Antibody variants against a strand surface of a KEOPS complex subunit

An exposed leucine marked the site on this KEOPS complex subunit, offering a hydrophobic foothold on strands that also carried lysine, arginine and glutamate side chains. The binder was an antibody Fv. All structures and binding effects described here were computed, and would need experiments to confirm them.

Target sequence: MESVSTTLTINGSKSHVDALFAGISADDPDTFEAKIIENEDGFQLRILVVGENLTTVRNTVDDLLACLGAIESTLNSLE

Starting Fv: VH: QITLKESGPTLVKPTQTLTLTCTFSGFPHEKYFAGFSWIRQPPGKALEWLASIYGEKNKFYNPSLKSRLTVTKDTSKNQVVLTMTNMDPVDTATYYCARAGFLYFAYWGQGTLVTVSS VL: DIQMTQSPSSLSTSVGDRVTITCRASQDISDFLAWYQQKPGKAPKLLIYDATNLQSGVASRFSGSGSGTDFTFTISSLQPEDVATYFCQQDLTPPLTFGQGTKLEIK

Predicted starting complex, target first:
Amino acid sequence: MESVSTTLTINGSKSHVDALFAGISADDPDTFEAKIIENEDGFQLRILVVGENLTTVRNTVDDLLACLGAIESTLNSLE
Amino acid sequence: QITLKESGPTLVKPTQTLTLTCTFSGFPHEKYFAGFSWIRQPPGKALEWLASIYGEKNKFYNPSLKSRLTVTKDTSKNQVVLTMTNMDPVDTATYYCARAGFLYFAYWGQGTLVTVSS
Amino acid sequence: DIQMTQSPSSLSTSVGDRVTITCRASQDISDFLAWYQQKPGKAPKLLIYDATNLQSGVASRFSGSGSGTDFTFTISSLQPEDVATYFCQQDLTPPLTFGQGTKLEIK
Repeated sequence: MESVSTTLTINGSKSHVDALFAGISADDPDTFEAKIIENEDGFQLRILVVGENLTTVRNTVDDLLACLGAIESTLNSLE
Repeated sequence: QITLKESGPTLVKPTQTLTLTCTFSGFPHEKYFAGFSWIRQPPGKALEWLASIYGEKNKFYNPSLKSRLTVTKDTSKNQVVLTMTNMDPVDTATYYCARAGFLYFAYWGQGTLVTVSS
Repeated sequence: DIQMTQSPSSLSTSVGDRVTITCRASQDISDFLAWYQQKPGKAPKLLIYDATNLQSGVASRFSGSGSGTDFTFTISSLQPEDVATYFCQQDLTPPLTFGQGTKLEIK
């Protein structure tokens, strides 16, 4: 039985990507890795999630998306 | 100082099982989720990825070799262990341990040459 | 499986010259592409990750470009210490696969 992996990518401005990265990196358990890259199309937050099976990966992704969504809503309300 | 060091036999006979150990140290704020991989290179040939482990349970194997490979990690000993069964002379290669953050490799051990010969 | 094909397989040029090596993926890998340098008897050294990002501590004469299936690695001005074999690697998905390498020599 193989483990499951997926990579989430979120494009945005430097300020938004920095805020998202900071928000998911604070005191979180070690269930994913994240980095910010700059490429020819701008800035991108990348998140690698690895788990023993699809259910584990889905739960981690669901938690990440909920957290990212909350941060994004806060950022949008400040504009 | 970040180090990775491969250890194990340098000469094995055909059909024997190879066991290699990678000892790692010096990673600041090292997390349980840290990824490690085994990669080999036959003399004069391309690199071939063998296996990766993230944490202690999340394992990926090269499908062409999957039935012969086992990777384990003992975080308390700072060790990653590769086992490869039924060795053959074509498996003669330098075997590297590498640290993977994502799926690419920023830190490599020096490698160990394993010769498979009668 | 994603196959990585490098071109040329070997290259001989002069100190100070611009060097260009290409890598082609058998399918779209976005920018999930790394470049490595390997000197004889040594482990590979990561130079470029995510197609265009210079690894910390790597000289600025090295650069990478491309996305999708076609990628380029460039040395802007060849130095004597750059004699090595250069490999690309796709890091989109396992099985992780490497190019066959480009051997770079000085005339």

Binder residues carry H: for the heavy chain or L: for the light chain, and target residues have no prefix. Numbering is sequential along each chain. Each mutant was made from, and compared with, the best design so far, called the reference.

In the starting model, H:F102 of CDR-H3 lay across E33, A34, K35, R46, I47 and the exposed leucine, L48. H:F33 covered D30 to E33 and V50, while CDR-H2 ran alongside the target's N-terminal segment. Light-chain aspartates faced K35 and R46.

L:Y49→R/L:D50→E was predicted to be strongly deleterious. L:D50 had formed salt bridges with K35 and R46 and rested against I37, whereas L:Y49 only grazed K35 and I37. The mutant could not be placed reliably. A longer acid may have misaligned the bridges, or the arginine may have been repelled by this basic patch.

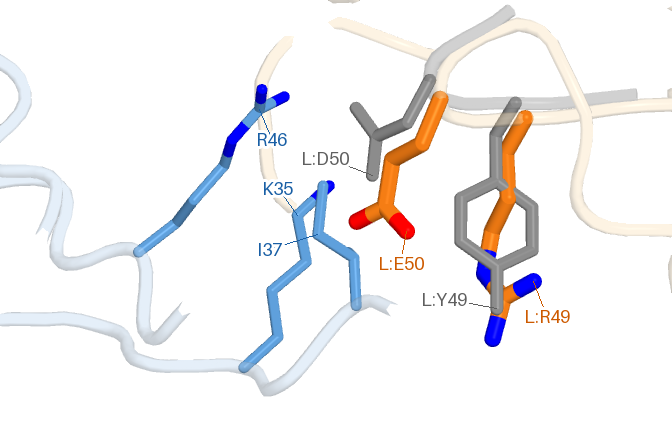
L:Y49→R/L:D50→E overlaid on the reference pose near K35, I37 and R46, with old side chains gray, new ones orange and target residues blue. Here and below, any dashes link polar atoms that lie close in one sampled model; a bond that most other predictions lack is treated as absent in the text.

H:N58→D/H:A100→L came out neutral in the prediction and was not kept. Like the asparagine, H:D58 packed against V50 and G51 and hydrogen-bonded to the E52 backbone, as suits a side chain of similar shape. It added a hydrogen bond and packing with S3, while H:L100 lacked the alanine's marginal contact with E33.

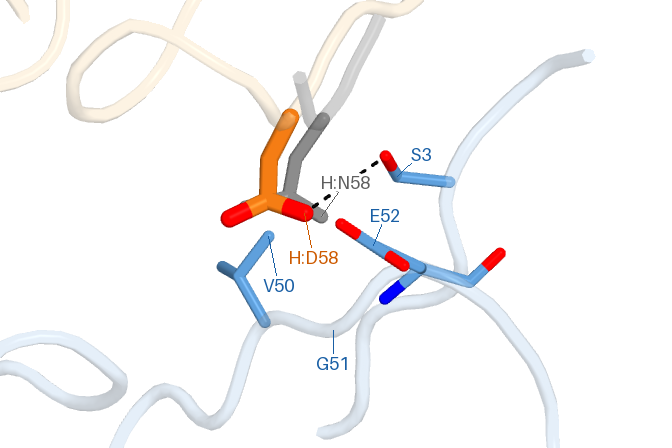
H:N58→D beside S3, V50, G51 and E52.

With H:N58→L/H:F102→Y, the modelled interaction got much weaker, and no dependable pose emerged. A leucine side chain cannot make the hydrogen bond to E52, and tyrosine brings a hydroxyl that may have been hard to accommodate where H:F102 lay against the strands. Either edit could have been responsible.

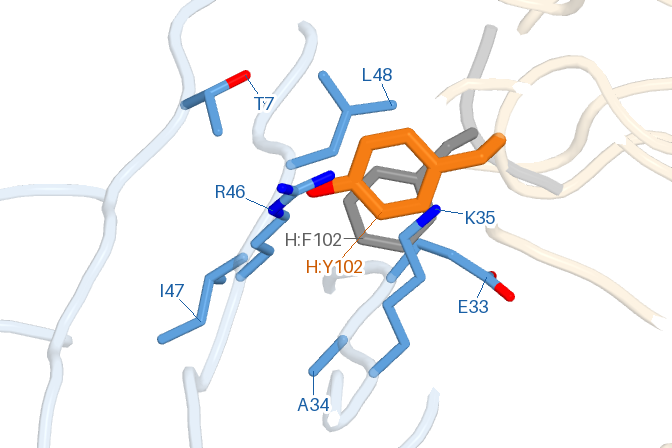
H:F102→Y among E33, A34, K35, R46, I47 and L48.

H:F102→L/L:N53→S was also predicted to be highly deleterious, leaving the binding geometry uncertain. L:N53 had merely brushed I37 and E38, so suspicion fell mainly on the loss of the broad, flat ring of H:F102, although the edits were not separated.

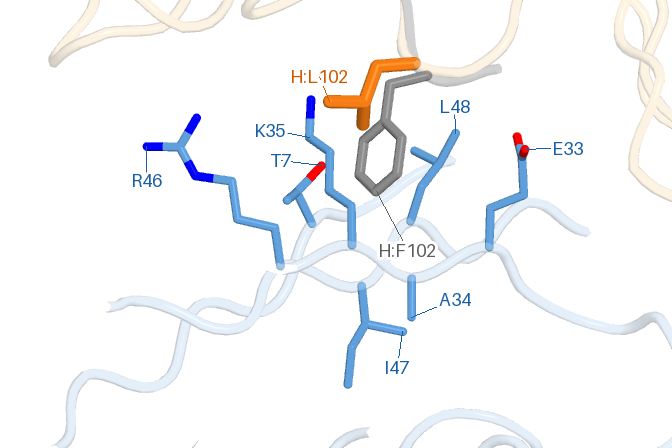
H:F102→L superposed on the reference pose, with E33, K35, R46 and L48.

H:G101→S/H:F102→P greatly weakened the modelled interaction. H:G101 had made only glancing contact with E33 and L48, and the mutant gave no trustworthy contacts for comparison. Proline removes the aromatic ring and the backbone NH while restricting the loop, which plausibly mattered more than the serine.

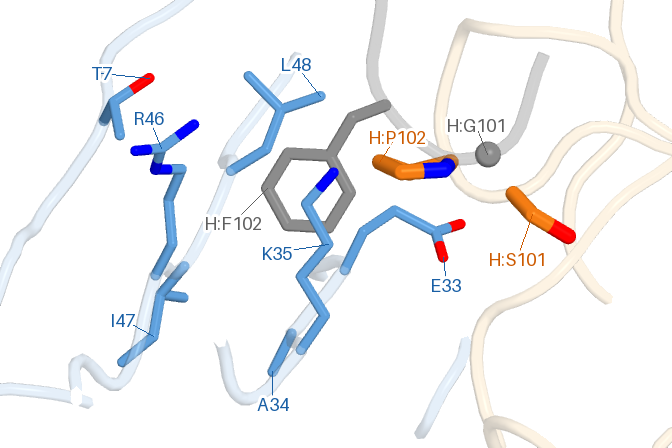
H:G101→S/H:F102→P near E33, K35, R46 and L48.

For H:Y104→T/L:T52→K, the predicted effect was severely deleterious, with no well-defined complex. H:Y104 had hydrogen-bonded to K35, which threonine was probably too short to reach. L:T52 had no consistent contact, but a lysine there added positive charge to a loop facing basic residues.

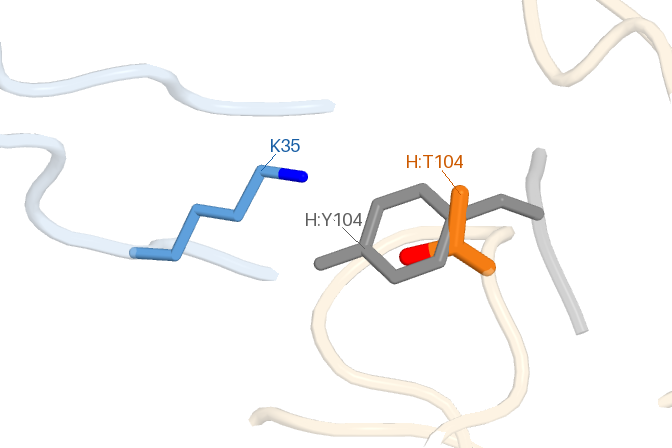
H:Y104→T next to K35.

H:G101→Y was predicted to be beneficial and became the reference. The tyrosine itself only grazed E33, but its neighbour H:F102 gained a backbone hydrogen bond to that residue. This suggested an indirect effect, in which replacing a flexible glycine helped settle CDR-H3 against the strand.

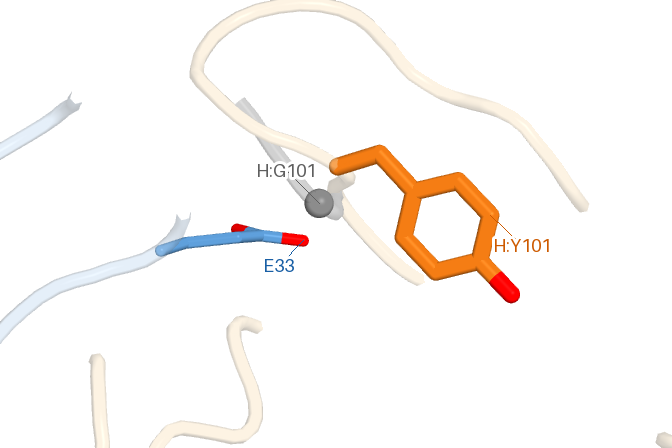
H:G101→Y beside E33.

H:Y101→K left the modelled interaction essentially unchanged, so the reference kept its tyrosine. The lysine skimmed E33 just as lightly. That such different side chains served equally well fitted a role in loop conformation more than one in specific recognition.

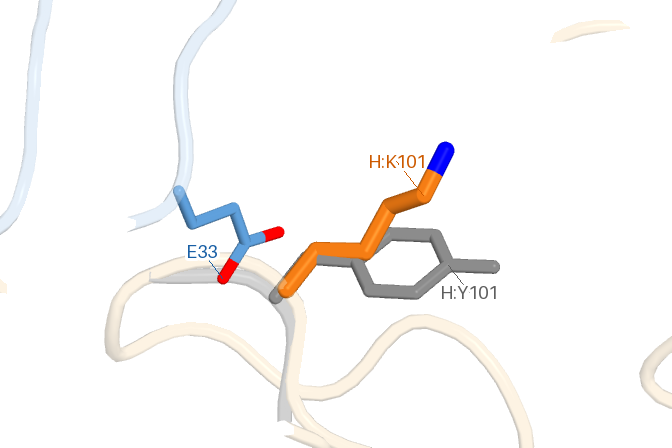
H:Y101→K beside E33.

H:Y101→K/H:F102→G made the modelled interaction far weaker. H:F102 had supplied both its broad packing and the backbone bond to E33, and with glycine there the Fv found no convincing placement. Since the lysine alone had been neutral, the loss pointed to the missing phenylalanine, perhaps compounded by a looser loop.

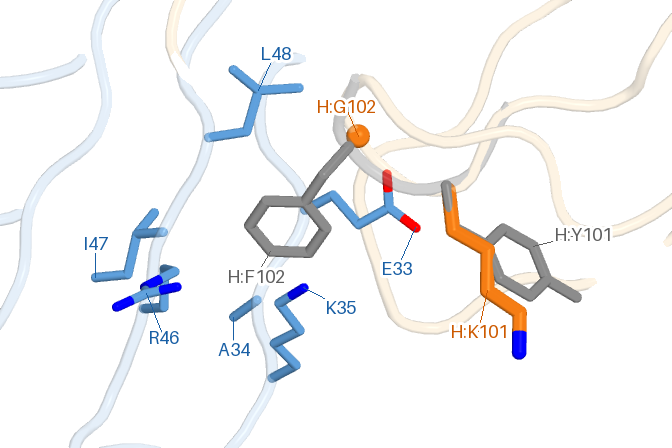
H:Y101→K/H:F102→G overlaid on the reference pose, facing E33, K35, R46 and L48.

With H:Y32→K/H:Y101→K, the modelled interaction got stronger, and both edits entered the reference. H:Y32 had leaned on D30. H:K32 kept that contact and added packing and a backbone hydrogen bond with D28, although H:K57 lost its contact with E52. Given the neutral result for H:Y101→K, the gain probably came from H:K32, whose flexibility and positive charge suit this acidic target loop.

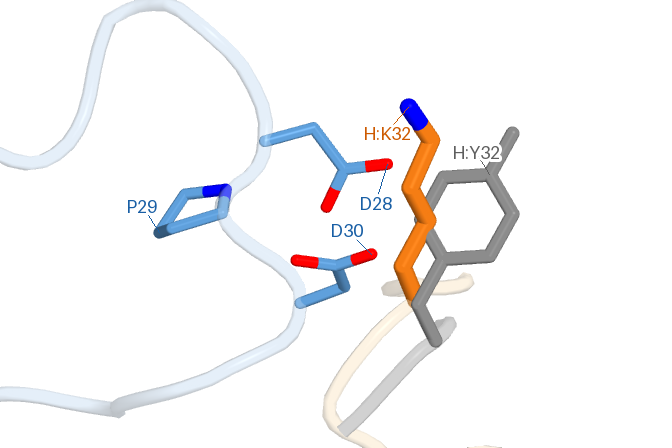
H:Y32→K alongside D28, P29 and D30.

H:Y54→R/H:Y61→V was predicted to be neutral and was set aside. In this reference, H:Y54 only skimmed L48, and H:Y61 did the same at E2. The arginine formed a salt bridge with E33 and lay against V50, while the valine made no lasting contact. H:K57 regained E52, but H:F33 lost its packing with E33 and L48, so the new bridge may have been offset by poorer aromatic contact nearby.

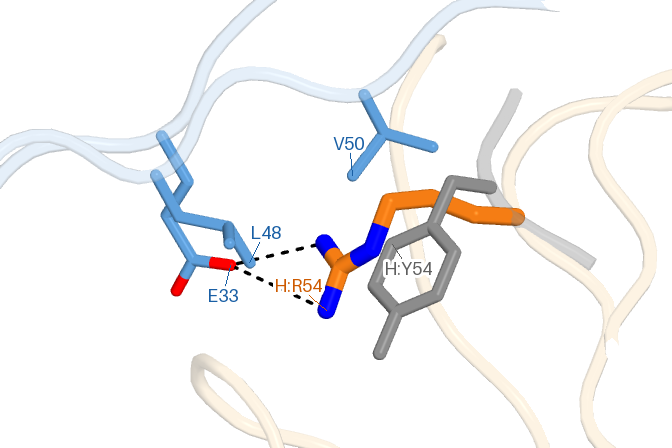
H:Y54→R with E33, L48 and V50.

A much weaker modelled interaction followed from H:Y104→D/L:F32→L. The tyrosine's light contact with K35 disappeared, and the aspartate did not pair with that lysine despite its charge. L:F32 had rested on T7, whereas the leucine only grazed R46. A salt bridge gained between H:K66 and E2 did not compensate. The smaller side chains probably covered this edge of the site less well.

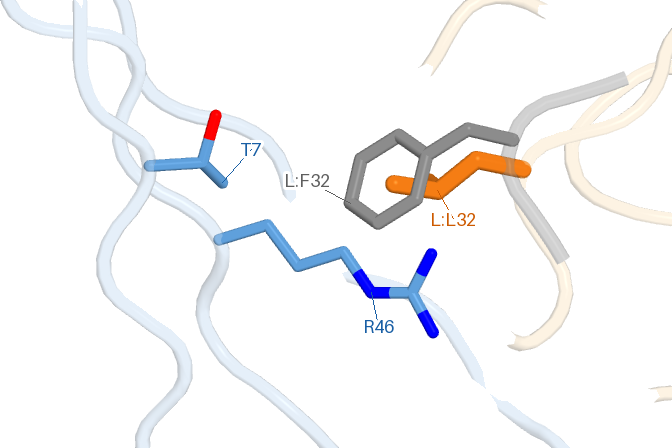
L:F32→L near T7 and R46.

H:F102→L/L:D91→H was predicted to be strongly deleterious, and the Fv adopted a different pose. H:L102 still met E33 and L48 but left A34, K35, R46 and I47 for T31, F32 and V50, making a main-chain hydrogen bond with D30. L:H91 hydrogen-bonded to E33, where the aspartate had had no regular partner. Either edit could have driven the shift, though both mutants carrying H:L102 had now fared badly.

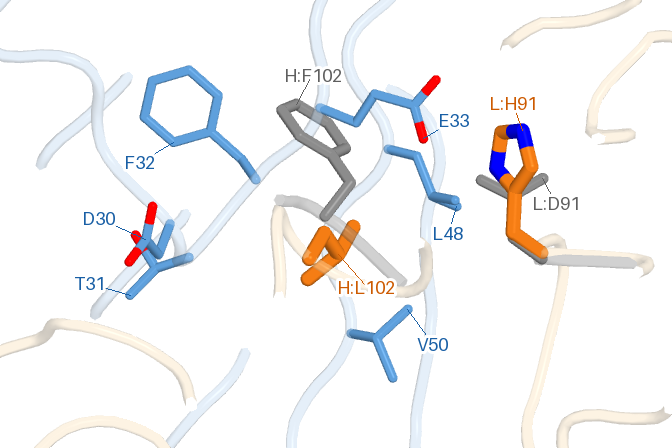
H:F102→L/L:D91→H, with the old binder overlaid on the new pose near D30, F32, E33, L48 and V50.

H:K59→S/L:D50→Q sharply weakened the modelled interaction and yielded no reliable pose. H:K59 had bonded to S3 through its backbone, which serine could in principle also do. The likelier cause was therefore the glutamine, which lacks the charge that L:D50 had used to bridge K35 and R46.

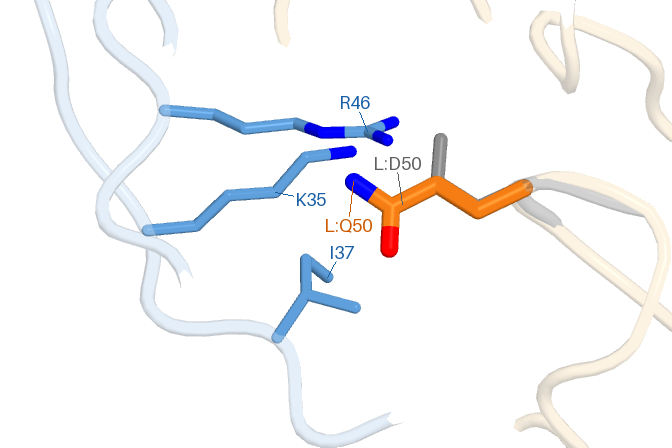
L:D50→Q superposed on the reference pose beside K35, I37 and R46.

The prediction for H:F36→Y/H:A100→L was beneficial, and this mutant became the reference. Neither position held a steady target contact before or after, and although H:K57 recovered its packing against E52, the contacts did not really explain the gain. Altered packing within the Fv was one possibility. H:A100→L had earlier been part of a neutral pair, but neither edit was tested alone.

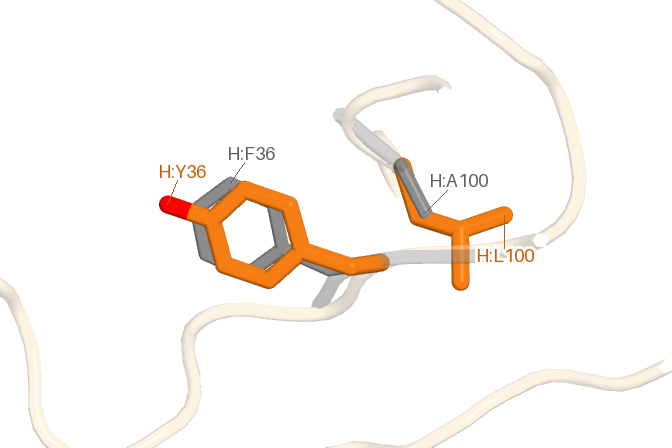
H:F36→Y/H:A100→L, with no target residue near enough to be drawn.

H:K32→S/H:N58→D was predicted to be deleterious, and the reference stood. The serine retained the backbone bond to D28 and the contact with D30, but traded packing against D28 for a further hydrogen bond. H:D58 kept the asparagine's contacts and added packing with S3. Both edits made the binder more negative near acidic target residues, which may have outweighed the added contacts.

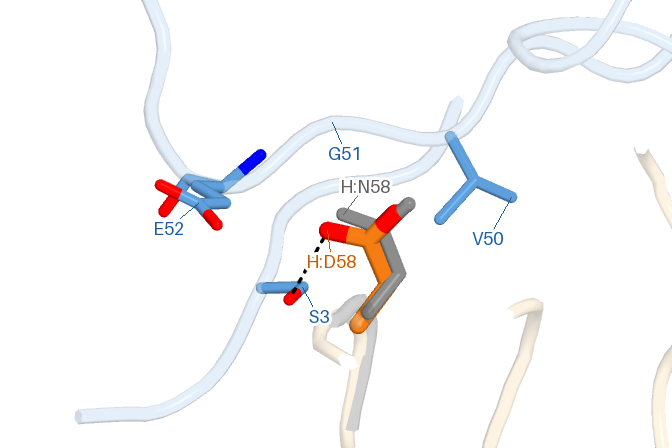
H:N58→D among S3, V50, G51 and E52.

The best design overall carried H:Y32→K/H:F36→Y/H:A100→L/H:G101→K, and its predicted interaction was far stronger than that of the starting Fv. Its interface was modelled with confidence, and in that structure H:K101 formed a salt bridge with E33 and lay against K35.

Final Fv: VH: QITLKESGPTLVKPTQTLTLTCTFSGFPHEKKFAGYSWIRQPPGKALEWLASIYGEKNKFYNPSLKSRLTVTKDTSKNQVVLTMTNMDPVDTATYYCARLKFLYFAYWGQGTLVTVSS VL: DIQMTQSPSSLSTSVGDRVTITCRASQDISDFLAWYQQKPGKAPKLLIYDATNLQSGVASRFSGSGSGTDFTFTISSLQPEDVATYFCQQDLTPPLTFGQGTKLEIK

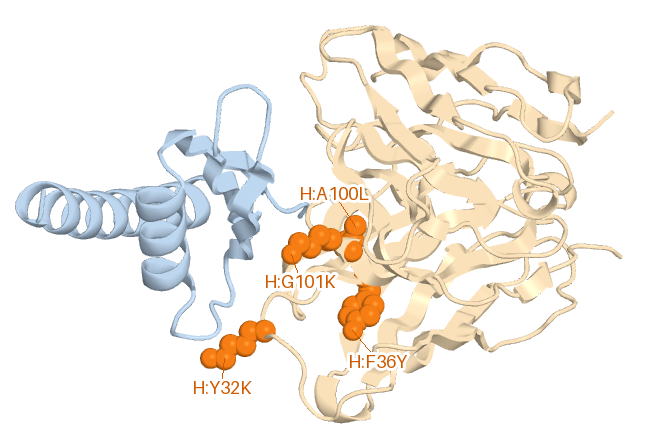
The whole final complex, with the target pale blue, the binder pale orange and side chains that differ from the start as orange spheres.

Taken together, the predictions favored aromatic side chains on the target's strands and complementary charges around them. The clearest preference was for phenylalanine at H:102, spanning E33 to K35 and R46 to L48. Every mutant that replaced it fared far worse, although each carried a second edit. H:F33, H:Y54 and H:F60 extended the aromatic cover around V50, while H:N58 and the backbone of H:K59 supplied hydrogen bonds to E52 and S3.

At the basic patch of K35 and R46, the models favored keeping the aspartate L:D50, accompanied by L:D31 and the rings of H:Y104 and L:F32. At the acidic loop of D28 and D30, they favored lysine at H:32. They also preferred tyrosine or lysine to glycine at H:101, and the pairing of H:Y36 with H:L100 away from direct contact. The changes they argued against, mostly on the evidence of paired edits, were replacing H:F102, lengthening or neutralizing L:D50, shrinking the aromatics beside the basic patch, and making the binder more negative opposite the target's acidic loops.